Side-chain replacements in a nanobody against a YgiT-type zinc finger protein

A surface with acidic side chains beside a hydrophobic patch poses two chemical problems: a binder must compensate the charges it shields from water, and it must fit the nonpolar groups closely. The target here, a YgiT-type zinc finger domain-containing protein from Lentisphaerota, presented such a site to a nanobody (VHH). All structures and binding effects described here were computed, not measured.

Target sequence: MICDNCGKNRAFKRKMTHSYGKGKNLVLIENIPVIDCPDCGEQVLTSDTLKEIENIRKGGDKQLKQRFIPVAQFA

Starting nanobody: QVQLVESGGGLVQAGGSLRLSCAASGIAIEDYSLAWYRQDPGKQRALVARIADDGSTFYDDSVKGRFTISRDNAKNTVHLQMNSLKPEDTAVYYCNARNVFRGLNYWGQGTQVTVSS

Structure prediction before any mutation:
């Protein structure tokens, strides 16, 4: 697809994982749809995707899958 | 409050070099895609160089081999080394920090680069 930043026609959709918050409030959101341009490095999330992320972070329509993650702390 | 402050612009003769710096405050740049854009009078800003949070770099074809973007997450700075400067490189250069996953997009005030023949 055409990149809105550089105009080349090699942008493509992919899915990415991103973490939000810190410590006990950490939320991992997987399979975020991203438009990625290999030529200029521009990444784009649609406004609908950003709204969905905000709803997830606010505790909207969800039962979040839980995972146990080992945590190391320096004293 | 977030600020990006550019420095290092100025007047230089063709063939010369400049190093632009951008100091960030109010954010930790390690989570941001950082870029330099240029703006010519009456035109939209155009990408010059980008360095992603993973260190991947991207350059406009007109500057490949002459310009180098770099980031220093510990000092919270991004740089553009501009070598072999040409009169057509004359523009206002803007620092940009973007976190697309949080919908965040910050711009500096710009620094003038003027290359005389």
């Amino acid at each position: 697809m055409i990149c809105d930043n550089c105009g080349k026609n090699r942008a493509f959709k992919r899915k990415m994982t991103h973490s939000y918050g810190k410590g006990k409030n950490l939320v991992l959101i997987e399979n975020i749809p991203v438009i990625d341009c290999p030529d200029c490095g521009e990444q784009v999330l649609t406004s609908d995707t950003l709204k969905e992320i905000e709803n997830i972070r606010k505790g909207g329509d969800k039962q979040l899958k839980q995972r146990f993650i080992p945590v190391a702390q320096f004293a | 409050q977030v600020q990006l402050v550019e420095s290092g612009g100025g007047l230089v003769q063709a063939g010369g070099s400049l190093r632009l710096s951008c100091a960030a405050s109010g954010i930790a740049i390690e989570d941001y895609s950082l870029a330099w854009y240029r703006q010519d009078p009456g035109k939209q800003r155009a990408l010059v160089a980008r360095i992603a949070d993973d260190g991947s770099t991207f350059y406009d074809d007109s500057v490949k081999g002459r310009f180098t973007i770099s980031r220093d997450n510990a000092k919270n700075t991004v740089h553009l080394q501009m070598n072999s400067l040409k009169p057509e490189d004359t523009a206002v250069y803007y620092c940009n920090a973007r976190n697309v996953f949080r919908g965040l997009n910050y711009w500096g005030q710009g620094t003038q680069v003027t290359v005389s023949s």

Numbering ran sequentially along each chain, without an antibody scheme. A script chose replacements in the binder, and each mutant was built on and compared with the reference, the best design up to that point.

1. The CDR3 replacement p.Gly103Ile, compared with the starting design, was predicted to reduce affinity greatly. Gly103 had only grazed target Leu50, and the mutant could not be placed reliably on the target. A branched side chain may have crowded the loop or restricted its backbone.

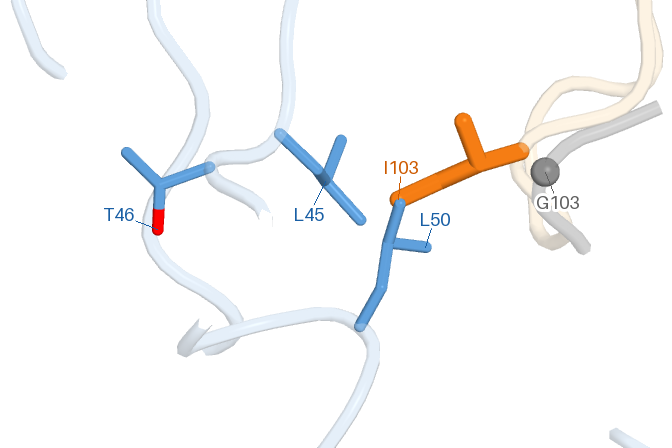
Overlay of p.Gly103Ile on the earlier pose, with the old residue gray, the new one orange and target Leu45, Thr46 and Leu50 blue. Only one of the repeated predictions is pictured each time, with dashes for its possible hydrogen bonds; only those that persist from model to model count as bonds in the text.

2. With the reference as the baseline, p.Arg102Pro and p.Gly103Ala sharply lowered predicted affinity. Arg102 had rested against target Tyr20, close to the like charge of target Arg57. No dependable complex emerged, so any relief of repulsion was probably outweighed by lost packing or a stiffer loop.

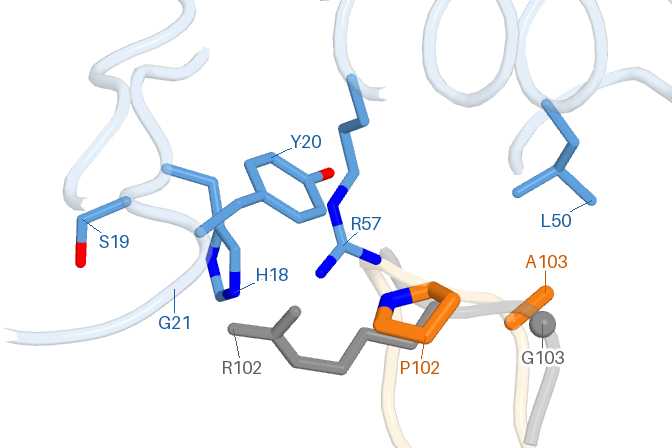
Overlay of p.Arg102Pro and p.Gly103Ala near target Tyr20, Leu50 and Arg57.

3. Introducing p.Arg50Ile and p.Arg98Ser produced much looser modelled binding. Arg50 in CDR2 and Arg98 in CDR3 had both formed salt bridges with target Glu42, and Arg50 had also hydrogen-bonded to the backbone of target Cys40. The mutant's placement was uncertain, plausibly because the carboxylate had lost both partners.

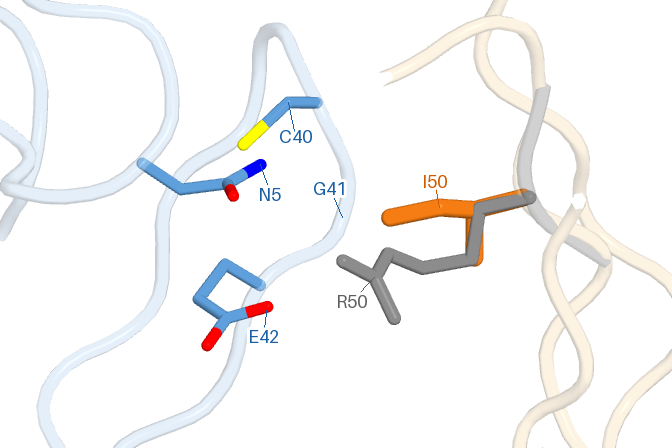
Overlay of p.Arg50Ile near target Cys40, Gly41 and Glu42.

4. The computed effect of p.Phe58Gln with p.Arg98Lys was unfavorable. Phe58 in CDR2 had covered target Cys40 and Gly41. Glutamine removed that ring, whereas lysine kept the charge at 98. With no trustworthy pose, this mutant alone could not separate their effects.

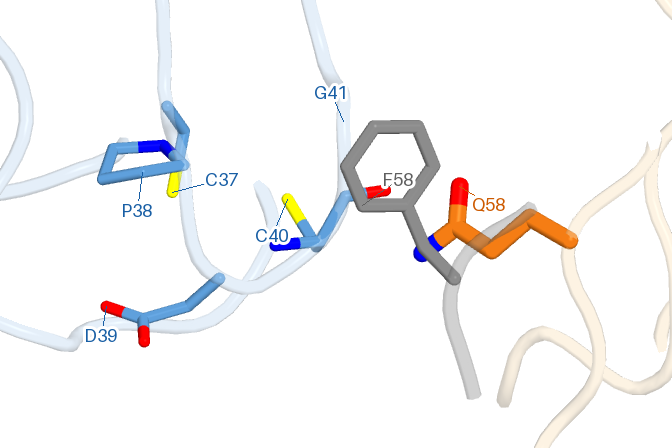
Replacement p.Phe58Gln beside target Cys37 through Gly41.

5. For the mutant combining p.Val100Ile, p.Phe101Trp and p.Arg102Tyr, predicted binding was enhanced. Ile100 kept valine's contacts with target Gln43 and Leu45. Trp101, like phenylalanine, lay against target Met16, His18, Ile32, Val34 and Leu45 and made a backbone hydrogen bond to target Tyr20, but now also packed against that residue. Tyr102 stayed on Tyr20 without bringing a positive charge near target Arg57. Fuller packing and less repulsion may both have helped. All three replacements entered the reference.

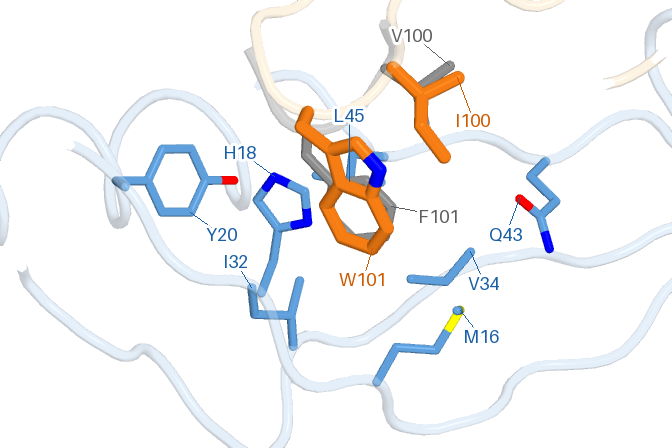
Replacements p.Phe101Trp and p.Val100Ile among target Met16, His18, Tyr20, Ile32, Val34, Gln43 and Leu45.

6. With p.Ile100Asn and p.Gly103Tyr, modelled binding deteriorated severely relative to the new reference. No reliable arrangement was found. Asparagine put a polar amide where isoleucine had met target Gln43 and Leu45, while tyrosine added bulk near target Leu50. Either could have been responsible.

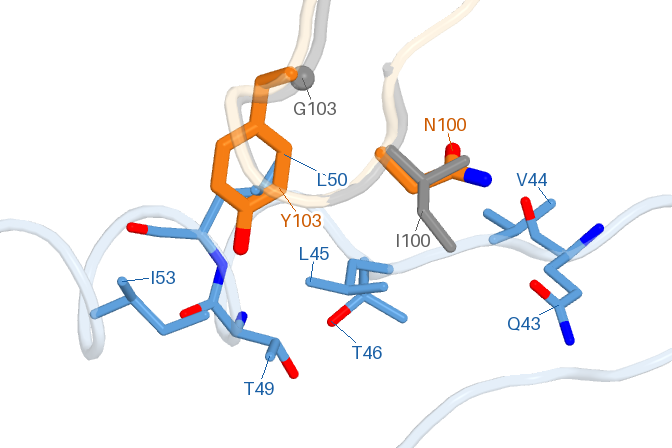
Overlay of p.Ile100Asn and p.Gly103Tyr near target Gln43, Leu45 and Leu50.

7. On its own, p.Arg98Lys was predicted to enhance affinity, and it was carried forward. Lysine retained the salt bridge to target Glu42, and binder Arg50 regained packing against that glutamate. The smaller cationic group may have made Glu42 easier to share. This cast suspicion on Gln58 in mutant 4, although the background differed.

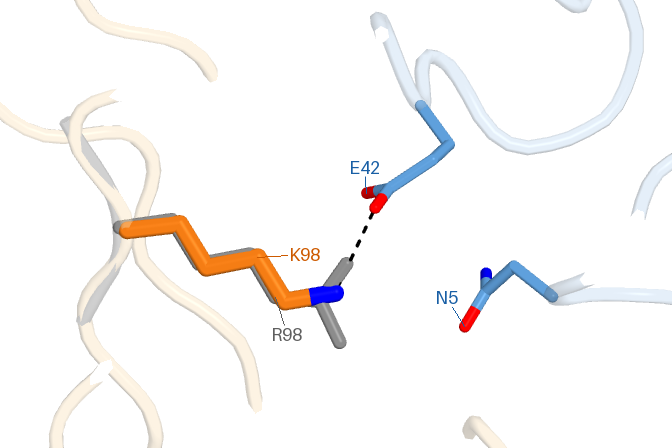
Replacement p.Arg98Lys beside target Asn5 and Glu42.

8. Against this baseline, p.Arg50Glu with p.Lys98Asn lowered computed affinity steeply. Of the two cations that had paired with target Glu42, one became negative and the other neutral. The complex was no longer well defined, consistent with attraction giving way to repulsion.

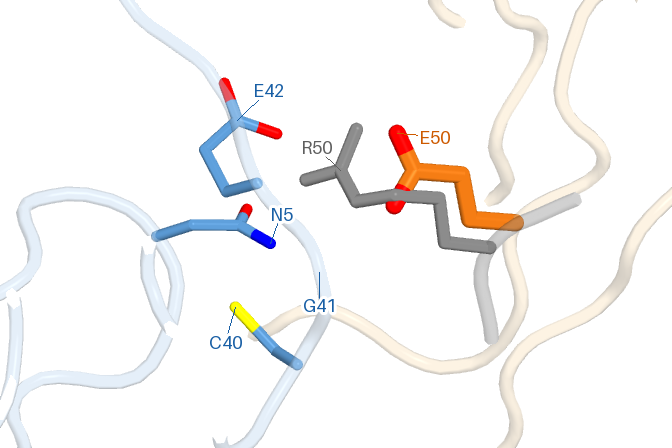
Replacement p.Arg50Glu beside target Cys40, Gly41 and Glu42.

9. Together, p.Phe58Val and p.Trp101Asp produced far looser predicted binding. Valine offered less surface to target Cys40 and Gly41, and aspartate put a charge where tryptophan had filled the hydrophobic patch. Burying a carboxylate there would probably be costly, but no credible pose was available to show this.

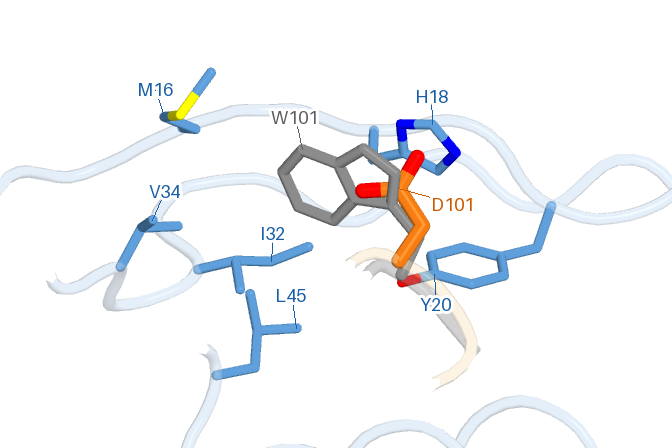
Overlay of p.Trp101Asp near target Met16, Ile32, Val34 and Leu45.

10. The modelled effect of p.Arg50Gln, p.Trp101Leu and p.Gly103Ala was strongly unfavorable. The mutant gave up a charge beside target Glu42, a broad ring on the hydrophobic patch and glycine's flexibility all at once. Its position on the target was unresolved, and no single cause could be assigned.

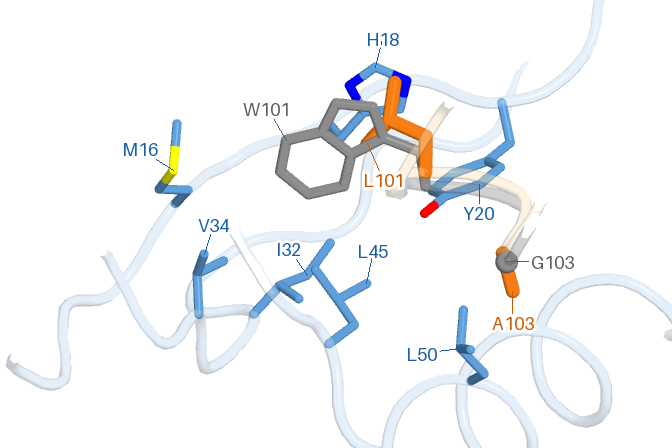
Overlay of p.Trp101Leu and p.Gly103Ala near target His18, Tyr20, Leu45 and Leu50.

11. In mutant p.Lys98Trp, predicted binding was diminished. The salt bridge to target Glu42 gave way to a hydrogen bond with the backbone of target Gln43, and binder Trp101 gained one to target His18. These bonds apparently did not repay the loss of the charge pair.

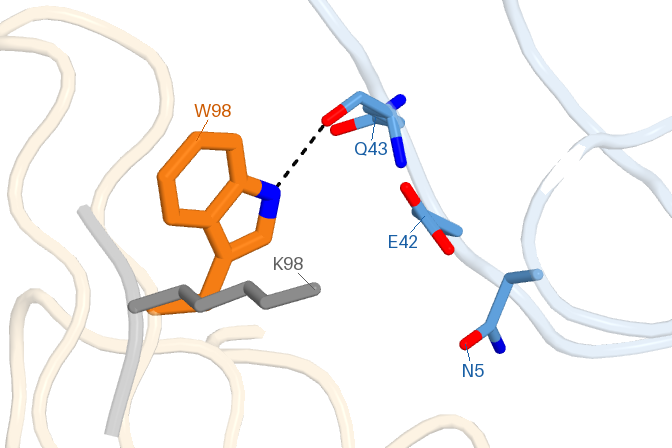
Replacement p.Lys98Trp beside target Asn5, Glu42 and Gln43.

12. With p.Trp101Tyr, computed binding deteriorated relative to the reference. Tyrosine kept the backbone hydrogen bond and the packing against target Met16, His18 and Tyr20, but no longer reached target Ile32, Val34 or Leu45. Spanning the whole patch seemed to require the larger indole ring.

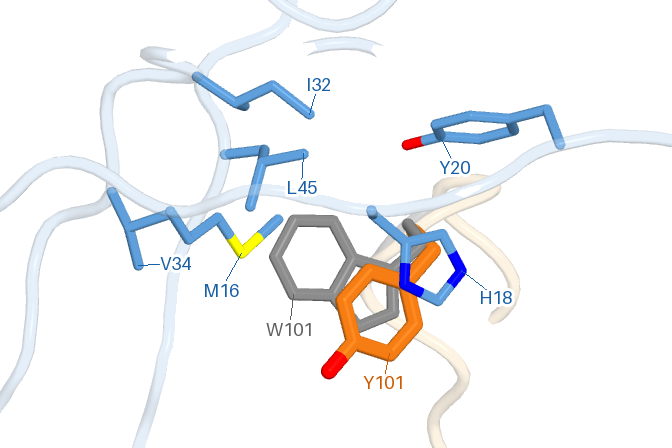
Replacement p.Trp101Tyr among target Met16, His18, Tyr20, Ile32, Val34 and Leu45.

13. The CDR2 pair p.Ala52Arg and p.Phe58Tyr was predicted to enhance affinity greatly. Ala52 had made no steady contact, whereas Arg52 formed a salt bridge with target Asp36, hydrogen-bonded to the backbone of target Gly41, and lay against Gly41 and Gln43. Tyr58 kept phenylalanine's contacts, and binder Trp101 gained a hydrogen bond to target His18. The arginine's contacts offered the likeliest explanation, though neither replacement was tested alone. Both joined the reference.

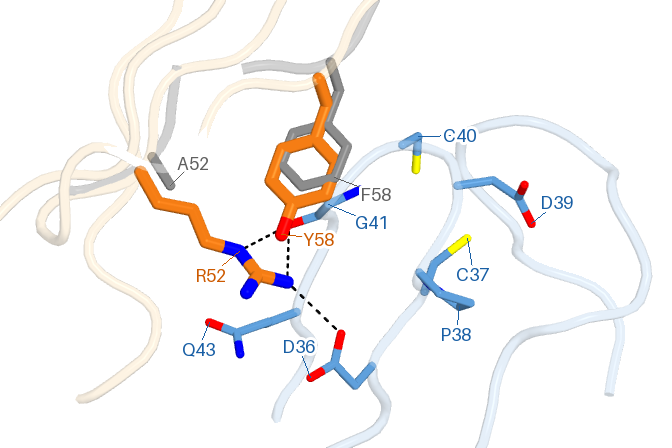
Replacements p.Phe58Tyr and p.Ala52Arg beside target Asp36, Cys40, Gly41 and Gln43.

14. With that reference as the baseline, p.Lys98Arg and p.Tyr102Gly lowered predicted affinity drastically. Arg98 still paired with target Glu42, but Gly102 lost the packing against target Tyr20 and merely brushed target Leu50. Losing the ring probably mattered, and mutant 7 suggested that returning to arginine added to the cost.

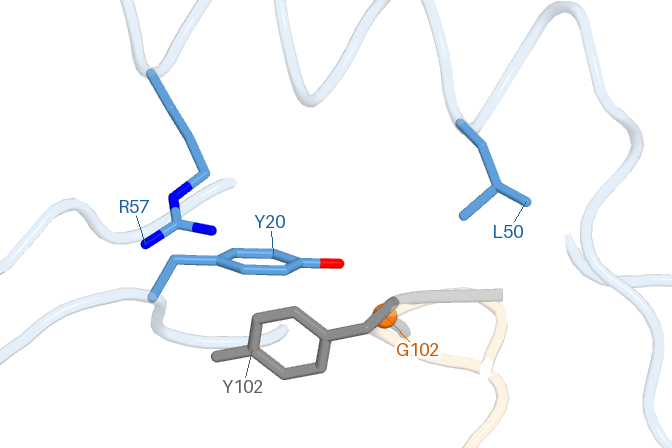
Replacement p.Tyr102Gly near target Tyr20, Leu50 and Arg57.

15. Combining p.Arg50Tyr, p.Arg52Lys and p.Lys98Phe produced much looser computed binding. Both partners of target Glu42 became uncharged rings, and the partner of target Asp36 was shortened. No convincing complex resulted, as with earlier mutants that lacked a positive charge at both 50 and 98.

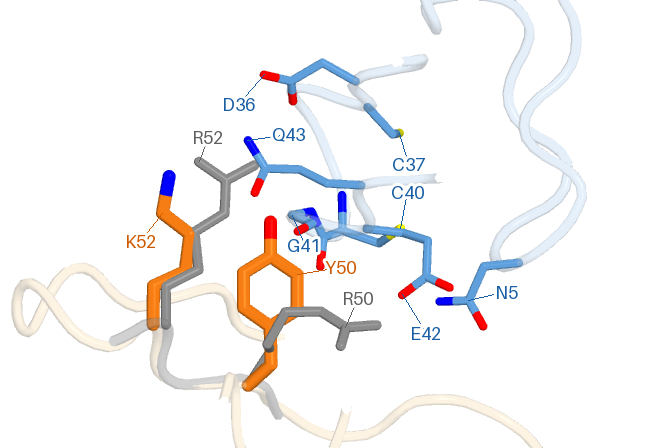
Overlay of p.Arg52Lys and p.Arg50Tyr near target Asp36, Gly41 and Glu42.

16. The predicted effect of p.Tyr102Ala on binding was unfavorable. Like glycine, alanine left target Tyr20 and made only glancing contact with target Leu50. This single replacement suggested that tyrosine contributed packing of its own, beyond sparing target Arg57 a like charge.

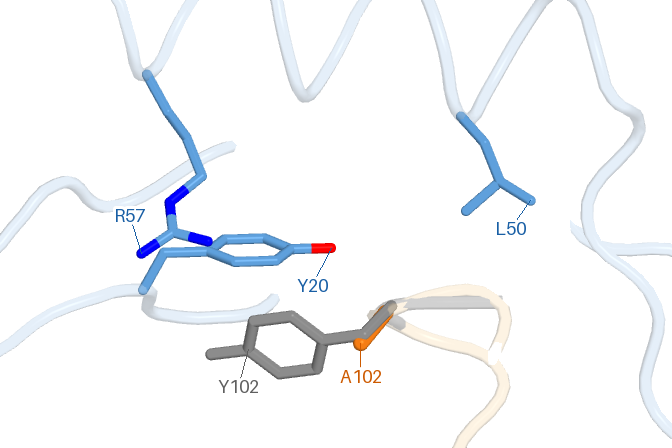
Replacement p.Tyr102Ala near target Tyr20, Leu50 and Arg57.

17. In the mutant carrying p.Arg50Leu and p.Ile100Thr, modelled binding was greatly diminished. Leu50 lost arginine's salt bridge and hydrogen bond, only skimming target Asn5, Cys40 and Glu42. Thr100 gained a hydrogen bond to the backbone of target Gln43 but lost target Leu45. Although binder Tyr58 picked up target Asp39, binder Leu47 left Cys40, and Arg52 lost its bridge to target Asp36 and its packing against Gly41. These neighboring contacts appeared to depend on one another.

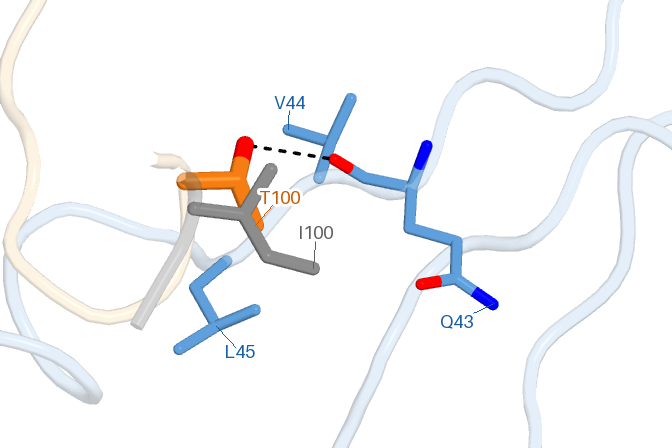
Replacement p.Ile100Thr beside target Gln43, Val44 and Leu45.

The best design overall was mutant 13, which carried p.Ala52Arg, p.Phe58Tyr, p.Arg98Lys, p.Val100Ile, p.Phe101Trp and p.Arg102Tyr. It was predicted to bind far better than the starting nanobody, and its interface was modelled with confidence.

Final nanobody: QVQLVESGGGLVQAGGSLRLSCAASGIAIEDYSLAWYRQDPGKQRALVARIRDDGSTYYDDSVKGRFTISRDNAKNTVHLQMNSLKPEDTAVYYCNAKNIWYGLNYWGQGTQVTVSS

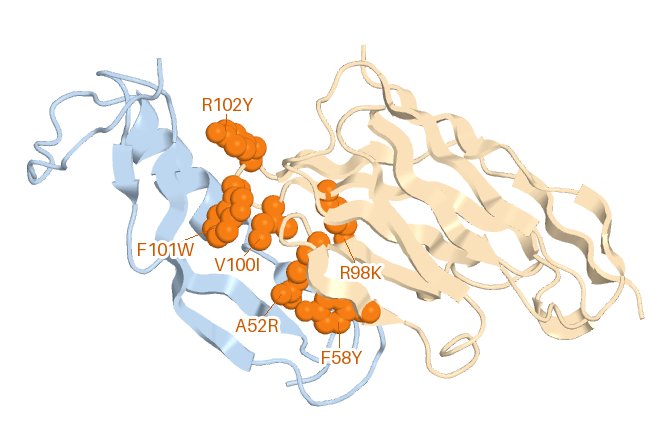
The whole final complex, with the target pale blue, the binder pale orange and side chains that differ from the start as orange spheres.

On the acidic side of the site, the predictions favored three binder cations: Arg50 and Lys98 sharing target Glu42, and Arg52 reaching target Asp36. An aromatic ring at binder position 58 covered target Cys40 and Gly41. Framework residues Tyr37, Leu47 and Asp61 met target Asn5, Cys40 and Lys8, respectively, but were never varied.

On the hydrophobic side, the predictions favored tryptophan at binder position 101 to span the patch, flanked by a branched nonpolar residue at 100 and by tyrosine at 102 against target Tyr20. They disfavored mutants that removed the positive charge at 50 or 98, shrank the rings at 58, 101 or 102, made position 100 polar, or replaced Gly103. The evidence was firmest at 98, 101, 102 and 103, where single replacements were tested; the other preferences were inferred from combinations.